Interviewer: A tyrosine near the N-terminus is the only aromatic residue in this site on a GntR family transcriptional regulator from Microbacteriaceae.

The target sequence is: MLIRLDYASSIGLAEQIAGAVRQSIRDGVLSAGEGLPAARALASVLGVNVHTVFRAYSLLRVAGVVEVRQGRGARVLPPPEELPKDVVDAIEALVRGAASRGVVRQQLIRYLEEMS

The starting antibody Fv is: VH: EVQLVESGGGLVQPGGSLRLSCAASGFTFSIGAMHWVRQAPGKGLEWVASINLGDGSTSYADSVKGRFTISADTSKNTAYLQMNSLRAEDTAVYYCARLDFSDYDGRGTVSAGGFGYWGQGTLVTVSS VL: DIQMTQSPSSLSASVGDRVTITCRASQSISYWLAWYQQKPGKAPKLLIYSASSLESGVPSRFSGSRSGTDFTLTISSLQPEDFATYYCQQLFGDPFTFGQGTKVEIK

How do they meet?

Designer: Every structure and binding effect here is computed rather than measured. H: and L: mark the heavy and light chains, each numbered sequentially, and target residues have no prefix. CDR-H3 pairs its backbone with Ile3, Leu5 and Tyr7. Light-chain aromatics cover the region around Pro37, while CDR-H2 meets the end of the helix carrying Val45.

Interviewer: What do H:Gly108Ile and H:Ser111Gln do in CDR-H3?

Designer: Predicted binding is stronger, making this mutant the running best. H:Ile108 keeps glycine's backbone hydrogen bond to Tyr7 and adds packing against it. H:Gln111 reaches where serine hardly does, resting on Leu2 and Arg4 and hydrogen-bonding to the latter. Either mutation could supply the gain, despite H:Ala112 losing Leu46.

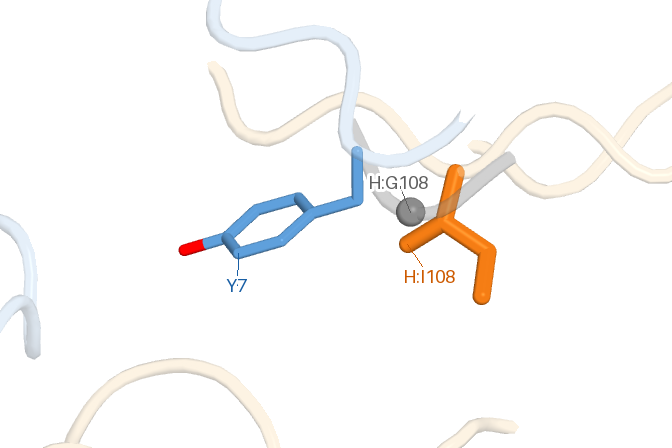
H:Gly108Ile beside Tyr7, with the old residue gray, the new one orange and the target blue. Only one of the repeated predictions is pictured each time, with dashes for its possible hydrogen bonds; some don't hold up in repeat predictions, and the text doesn't count them.

Interviewer: What about H:Asn52Tyr in CDR-H2 with L:Trp32Val in CDR-L1?

Designer: That is expected to be a far weaker binder. H:Asn52 hydrogen-bonds to the backbone of Ala43 and Val48, and L:Trp32 covers Ile3, Pro37 and Leu42. Neither replacement can be placed reliably, so crowding by tyrosine and lost coverage with valine are only possibilities.

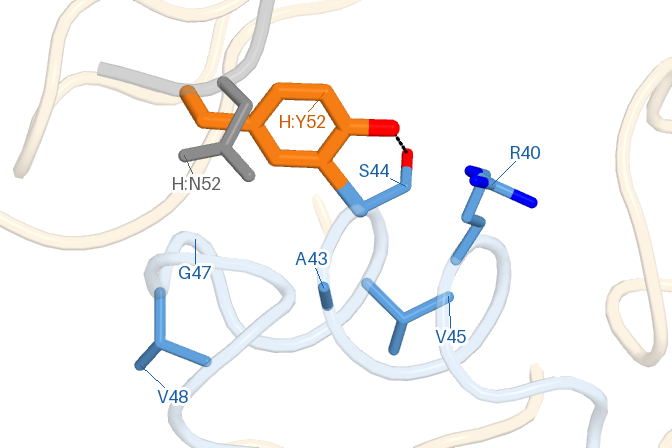
H:Asn52Tyr with Ala43, Gly47 and Val48.

Interviewer: And H:Arg107Tyr in CDR-H3?

Designer: It is predicted to be strongly deleterious. Arginine forms a salt bridge with Asp6 and touches Ala8, whereas tyrosine merely leans on Asp6. Neighboring hydrogen bonds to Arg4, Leu5 and Tyr7 also disappear, suggesting that the charge pair anchors the loop.

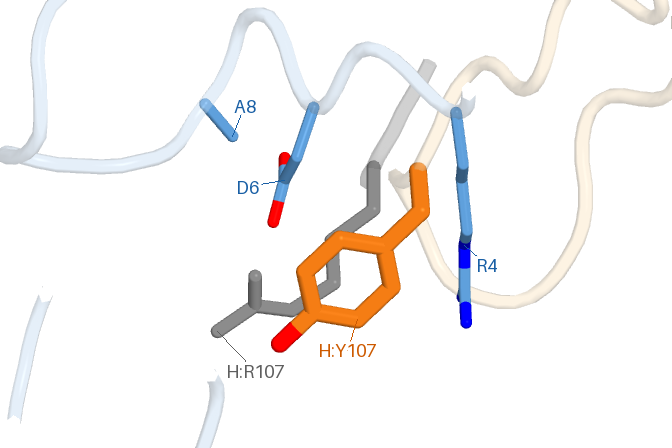
H:Arg107Tyr with Arg4, Asp6 and Ala8.

Interviewer: How does L:Tyr31Ser in CDR-L1 fare?

Designer: It is predicted to be neutral, and tyrosine stays. Packing against Val29 gives way to a hydrogen bond with the Met1 backbone, while L:Phe96 loses Ser44. The changes apparently balance.

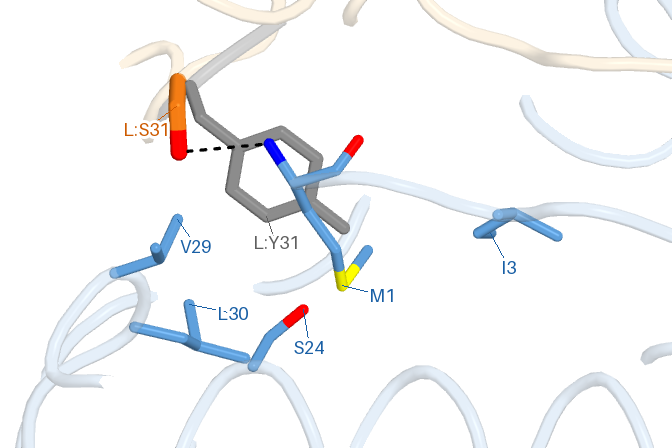
L:Tyr31Ser with Met1, Val29 and Leu30.

Interviewer: What of L:Ser30Tyr in CDR-L1 with L:Phe96Tyr in CDR-L3?

Designer: Predicted binding is much weaker. L:Tyr30 lies against Glu34 and Gly35, which serine only grazes, but L:Phe92 loses Gly35. L:Tyr96 keeps Val45 and adds hydrogen bonds to Ser44 and the Ala41 backbone. These contacts do not explain so large a drop.

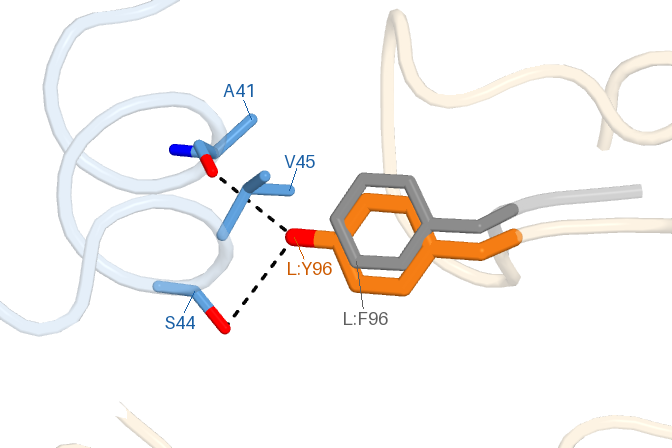
L:Phe96Tyr with Ala41, Ser44 and Val45.

Interviewer: And H:Asn52Val?

Designer: This is predicted to be beneficial and is carried forward. Valine gives up asparagine's hydrogen bonds and nestles against Gly47 and Val48. H:Asp55 shifts its hydrogen bond from Val50 to Asn49, H:Ser59 gains one to Ser44, and L:Leu91 meets Val45. A compact nonpolar side chain may seat this helix end better.

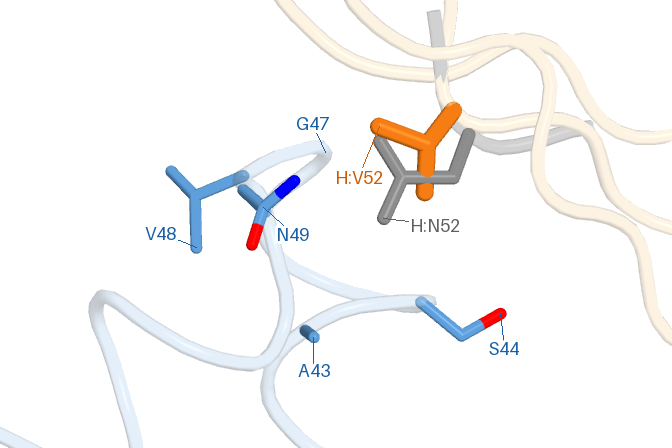
H:Asn52Val with Ala43, Gly47 and Val48.

Interviewer: What happens with H:Ala112Ser in CDR-H3, L:Ser30Pro, and L:Asp94Leu in CDR-L3?

Designer: The mutant is expected to be a stronger binder and becomes the running best. H:Ser112 retains alanine's contacts with Ile3 and adds another hydrogen bond to its backbone. L:Pro30 settles against Leu30 and Glu34, and L:Leu94 against Arg40 and Ala41, all previously glancing contacts. L:Trp32 gains Met1, while H:Ile108 loses its Tyr7 packing. Closer surface fit probably helps, though no single mutation can take the credit.

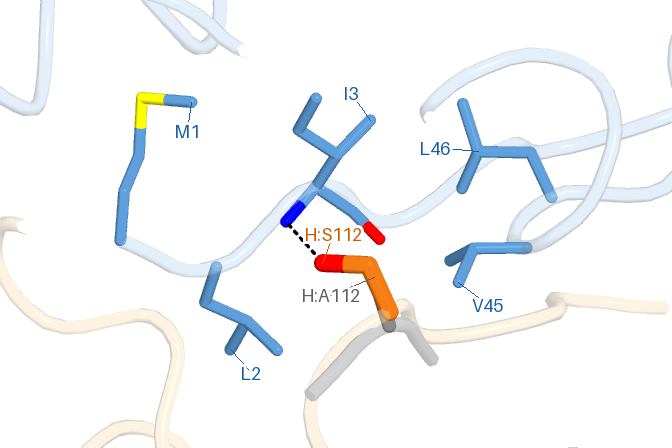
H:Ala112Ser with Leu2, Ile3 and Leu46.

Interviewer: What about L:Leu91Trp in CDR-L3?

Designer: Predicted binding is weaker. Both side chains touch Val45, and L:Ser50 even gains packing with Met1, so the contacts leave this unexplained. The larger ring may be hard to accommodate.

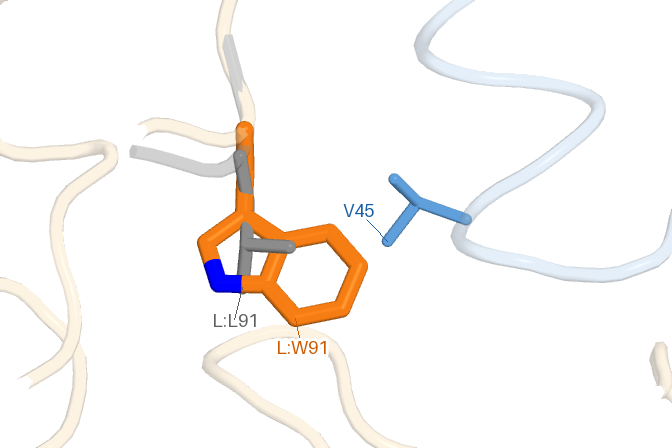
L:Leu91Trp beside Val45.

Interviewer: And H:Arg107Gly with L:Phe92Asp and L:Phe96Ser in CDR-L3?

Designer: Together they are predicted to be severely deleterious. They remove the Asp6 salt bridge, one ring covering Gly35 through Pro37, and another covering Ala41, Ser44 and Val45. No dependable arrangement emerges, so the new contacts are unknown.

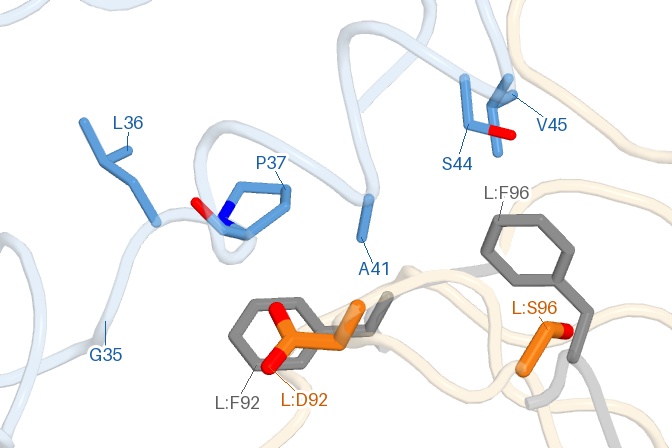
L:Phe92Asp and L:Phe96Ser with Gly35, Pro37, Ala41 and Val45.

Interviewer: How about H:Ala33Glu in CDR-H1 with L:Pro30Ala?

Designer: A far weaker binder is expected. H:Glu33 presses against Gly47 where alanine only skims the helix end, and L:Ala30 largely gives up proline's contacts with Leu30 and Glu34. Burying an unpaired charge may compound the lost packing.

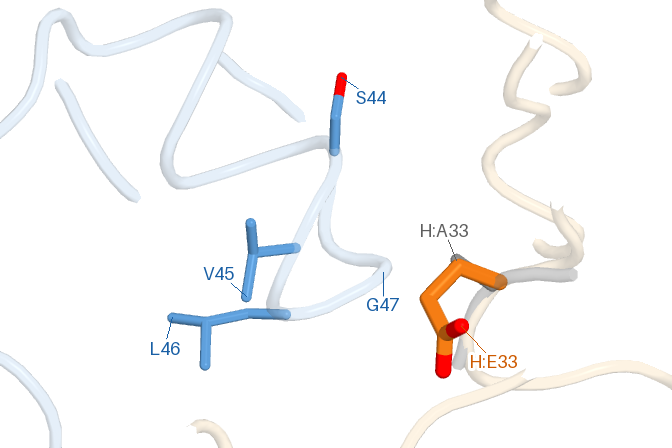
H:Ala33Glu with Ser44, Val45, Leu46 and Gly47.

Interviewer: What do L:Phe92Tyr and L:Phe96Gly do?

Designer: They weaken predicted binding. L:Tyr92 preserves the ring's packing and adds hydrogen bonds to the Gly35 and Leu36 backbone, but L:Gly96 has no lasting contact. Uncovering Ala41, Ser44 and Val45 probably outweighs the additions.

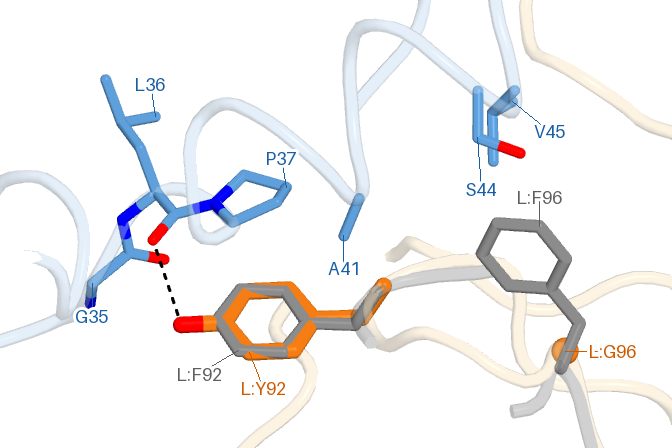
L:Phe92Tyr and L:Phe96Gly with Gly35, Leu36, Ser44 and Val45.

Interviewer: And H:Val110Ile in CDR-H3, L:Ser50Met in CDR-L2 and L:Phe96Val?

Designer: The combination is predicted to be deleterious. H:Ile110 keeps the Leu5 backbone bond and reaches Tyr7. L:Met50 trades a hydrogen bond to Met1 for packing with Met1 and Leu2. L:Val96 scarcely reaches Val45, so lost helix coverage may again be the cost, despite new helix contacts elsewhere.

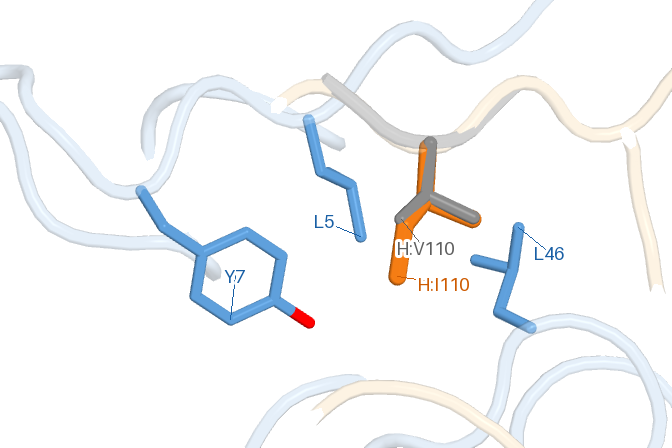
H:Val110Ile with Leu5, Tyr7 and Leu46.

Interviewer: What about H:Leu99Ile in CDR-H3, L:Tyr31Phe, and L:Gly93Leu in CDR-L3?

Designer: This mutant is expected to be a weaker binder. H:Ile99 still meets Val45, and L:Leu93, like glycine, hardly engages the target. L:Phe31 packs more widely but loses the backbone bond to Met1. H:Ser59 loses its bond to Ser44, while L:Phe92 gains one to Ala38. These mixed changes point to no clear cause.

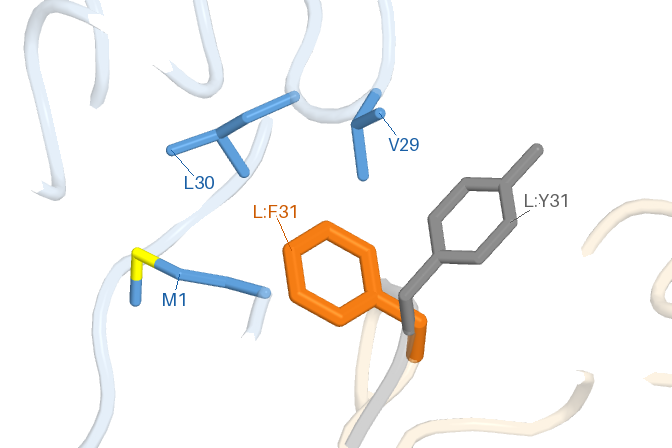
L:Tyr31Phe with Met1, Val29 and Leu30.

Interviewer: How does H:His35Arg in CDR-H1 fare with H:Thr109Ala and H:Ser112Thr in CDR-H3?

Designer: Predicted binding is weaker. H:Arg35 bonds to the backbone of Ser44 and Val45, residues histidine only brushes. H:Ala109 exchanges packing with Leu5 and Asp6 for a Leu5 backbone bond. However, H:Thr112 lets go of Ile3, and H:Ile108 and H:Val110 lose their backbone bonds. Disrupted strand pairing is a plausible cause.

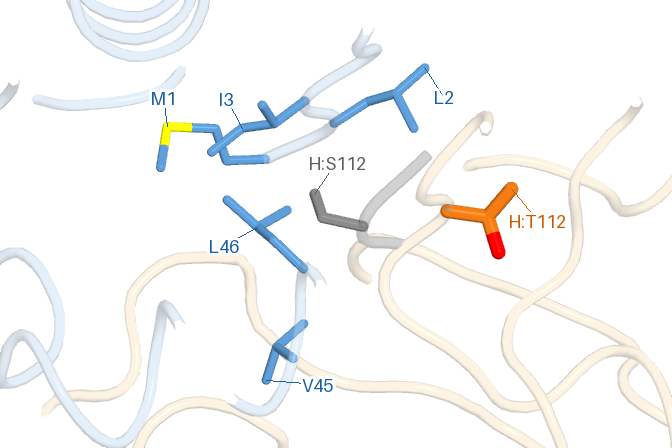
H:Ser112Thr with Leu2, Ile3 and Leu46.

Interviewer: And H:Ser59Pro in CDR-H2 with H:Arg107Lys?

Designer: The pair is predicted to be deleterious. Proline lacks the hydroxyl for bonding to Ser44. Lysine, although positive, touches Asp6 without arginine's salt bridge or Ala8 contact. Either loss could matter.

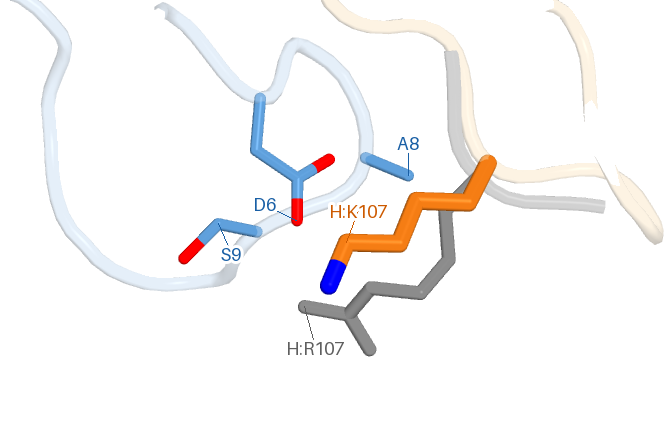
H:Arg107Lys with Asp6, Ala8 and Ser9.

Interviewer: What of H:Gly32His in CDR-H1, H:Gly106Phe in CDR-H3 and L:Phe96Leu?

Designer: Predicted binding is far weaker. H:His32 remains marginal near Gly47, and H:Phe106 goes from glycine's faint Ala8 contact to a backbone bond with Tyr7. L:Leu96 loses the ring's hold on the helix. That may contribute, as may strain from replacing flexible glycines.

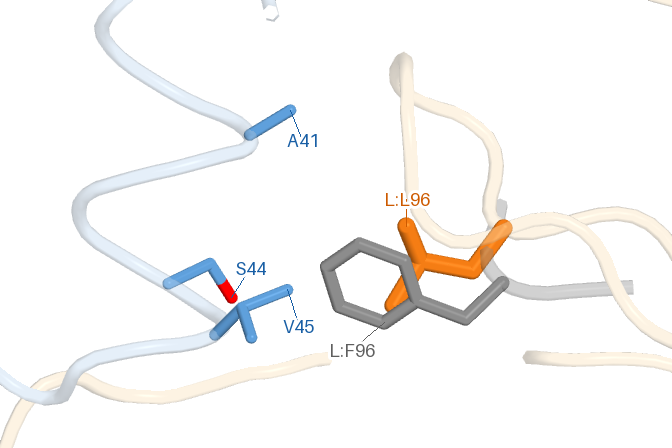
L:Phe96Leu with Ala41, Ser44 and Val45.

Interviewer: Which design comes out best overall?

Designer: The one carrying H:Asn52Val, H:Gly108Ile, H:Ser111Gln, H:Ala112Ser, L:Ser30Pro and L:Asp94Leu. Its interface is confidently modelled, and its predicted binding is far stronger than the starting design's.

Its sequence is: VH: EVQLVESGGGLVQPGGSLRLSCAASGFTFSIGAMHWVRQAPGKGLEWVASIVLGDGSTSYADSVKGRFTISADTSKNTAYLQMNSLRAEDTAVYYCARLDFSDYDGRITVQSGGFGYWGQGTLVTVSS VL: DIQMTQSPSSLSASVGDRVTITCRASQSIPYWLAWYQQKPGKAPKLLIYSASSLESGVPSRFSGSRSGTDFTLTISSLQPEDFATYYCQQLFGLPFTFGQGTKVEIK

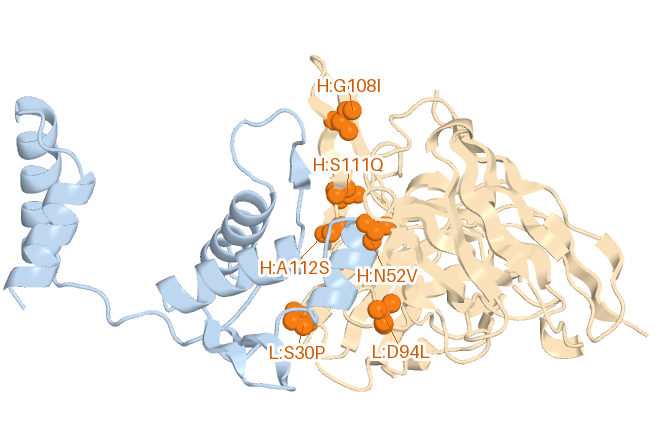
The whole final complex, with the target pale blue, the binder pale orange and the mutated side chains as orange spheres.

Interviewer: So what does this target want from a binder?

Designer: The predictions favor a CDR-H3 whose backbone pairs with Ile3, Leu5 and Tyr7, with H:Arg107 holding Asp6. Branched H:Ile108, long polar H:Gln111 and small H:Ser112 suit that loop, though their benefits appear only in combinations.

They also favor aromatic coverage, with L:Trp32 and L:Phe92 around Pro37 and L:Phe96 on the helix. Every mutant replacing L:Phe96 has weaker predicted binding, although each carries other mutations too. Compact nonpolar residues complete the surface: H:Val52 at Gly47 and Val48, L:Leu91 and H:Leu99 at Val45, and L:Pro30 and L:Leu94 alongside the aromatics. L:Tyr31 is more forgiving and tolerates serine.

The predictions argue against losing the Asp6 salt bridge, disturbing the backbone pairing, enlarging L:Leu91 to tryptophan and, less certainly, placing a charge beside Gly47. Extra hydrogen bonds alone do not assure stronger predicted binding.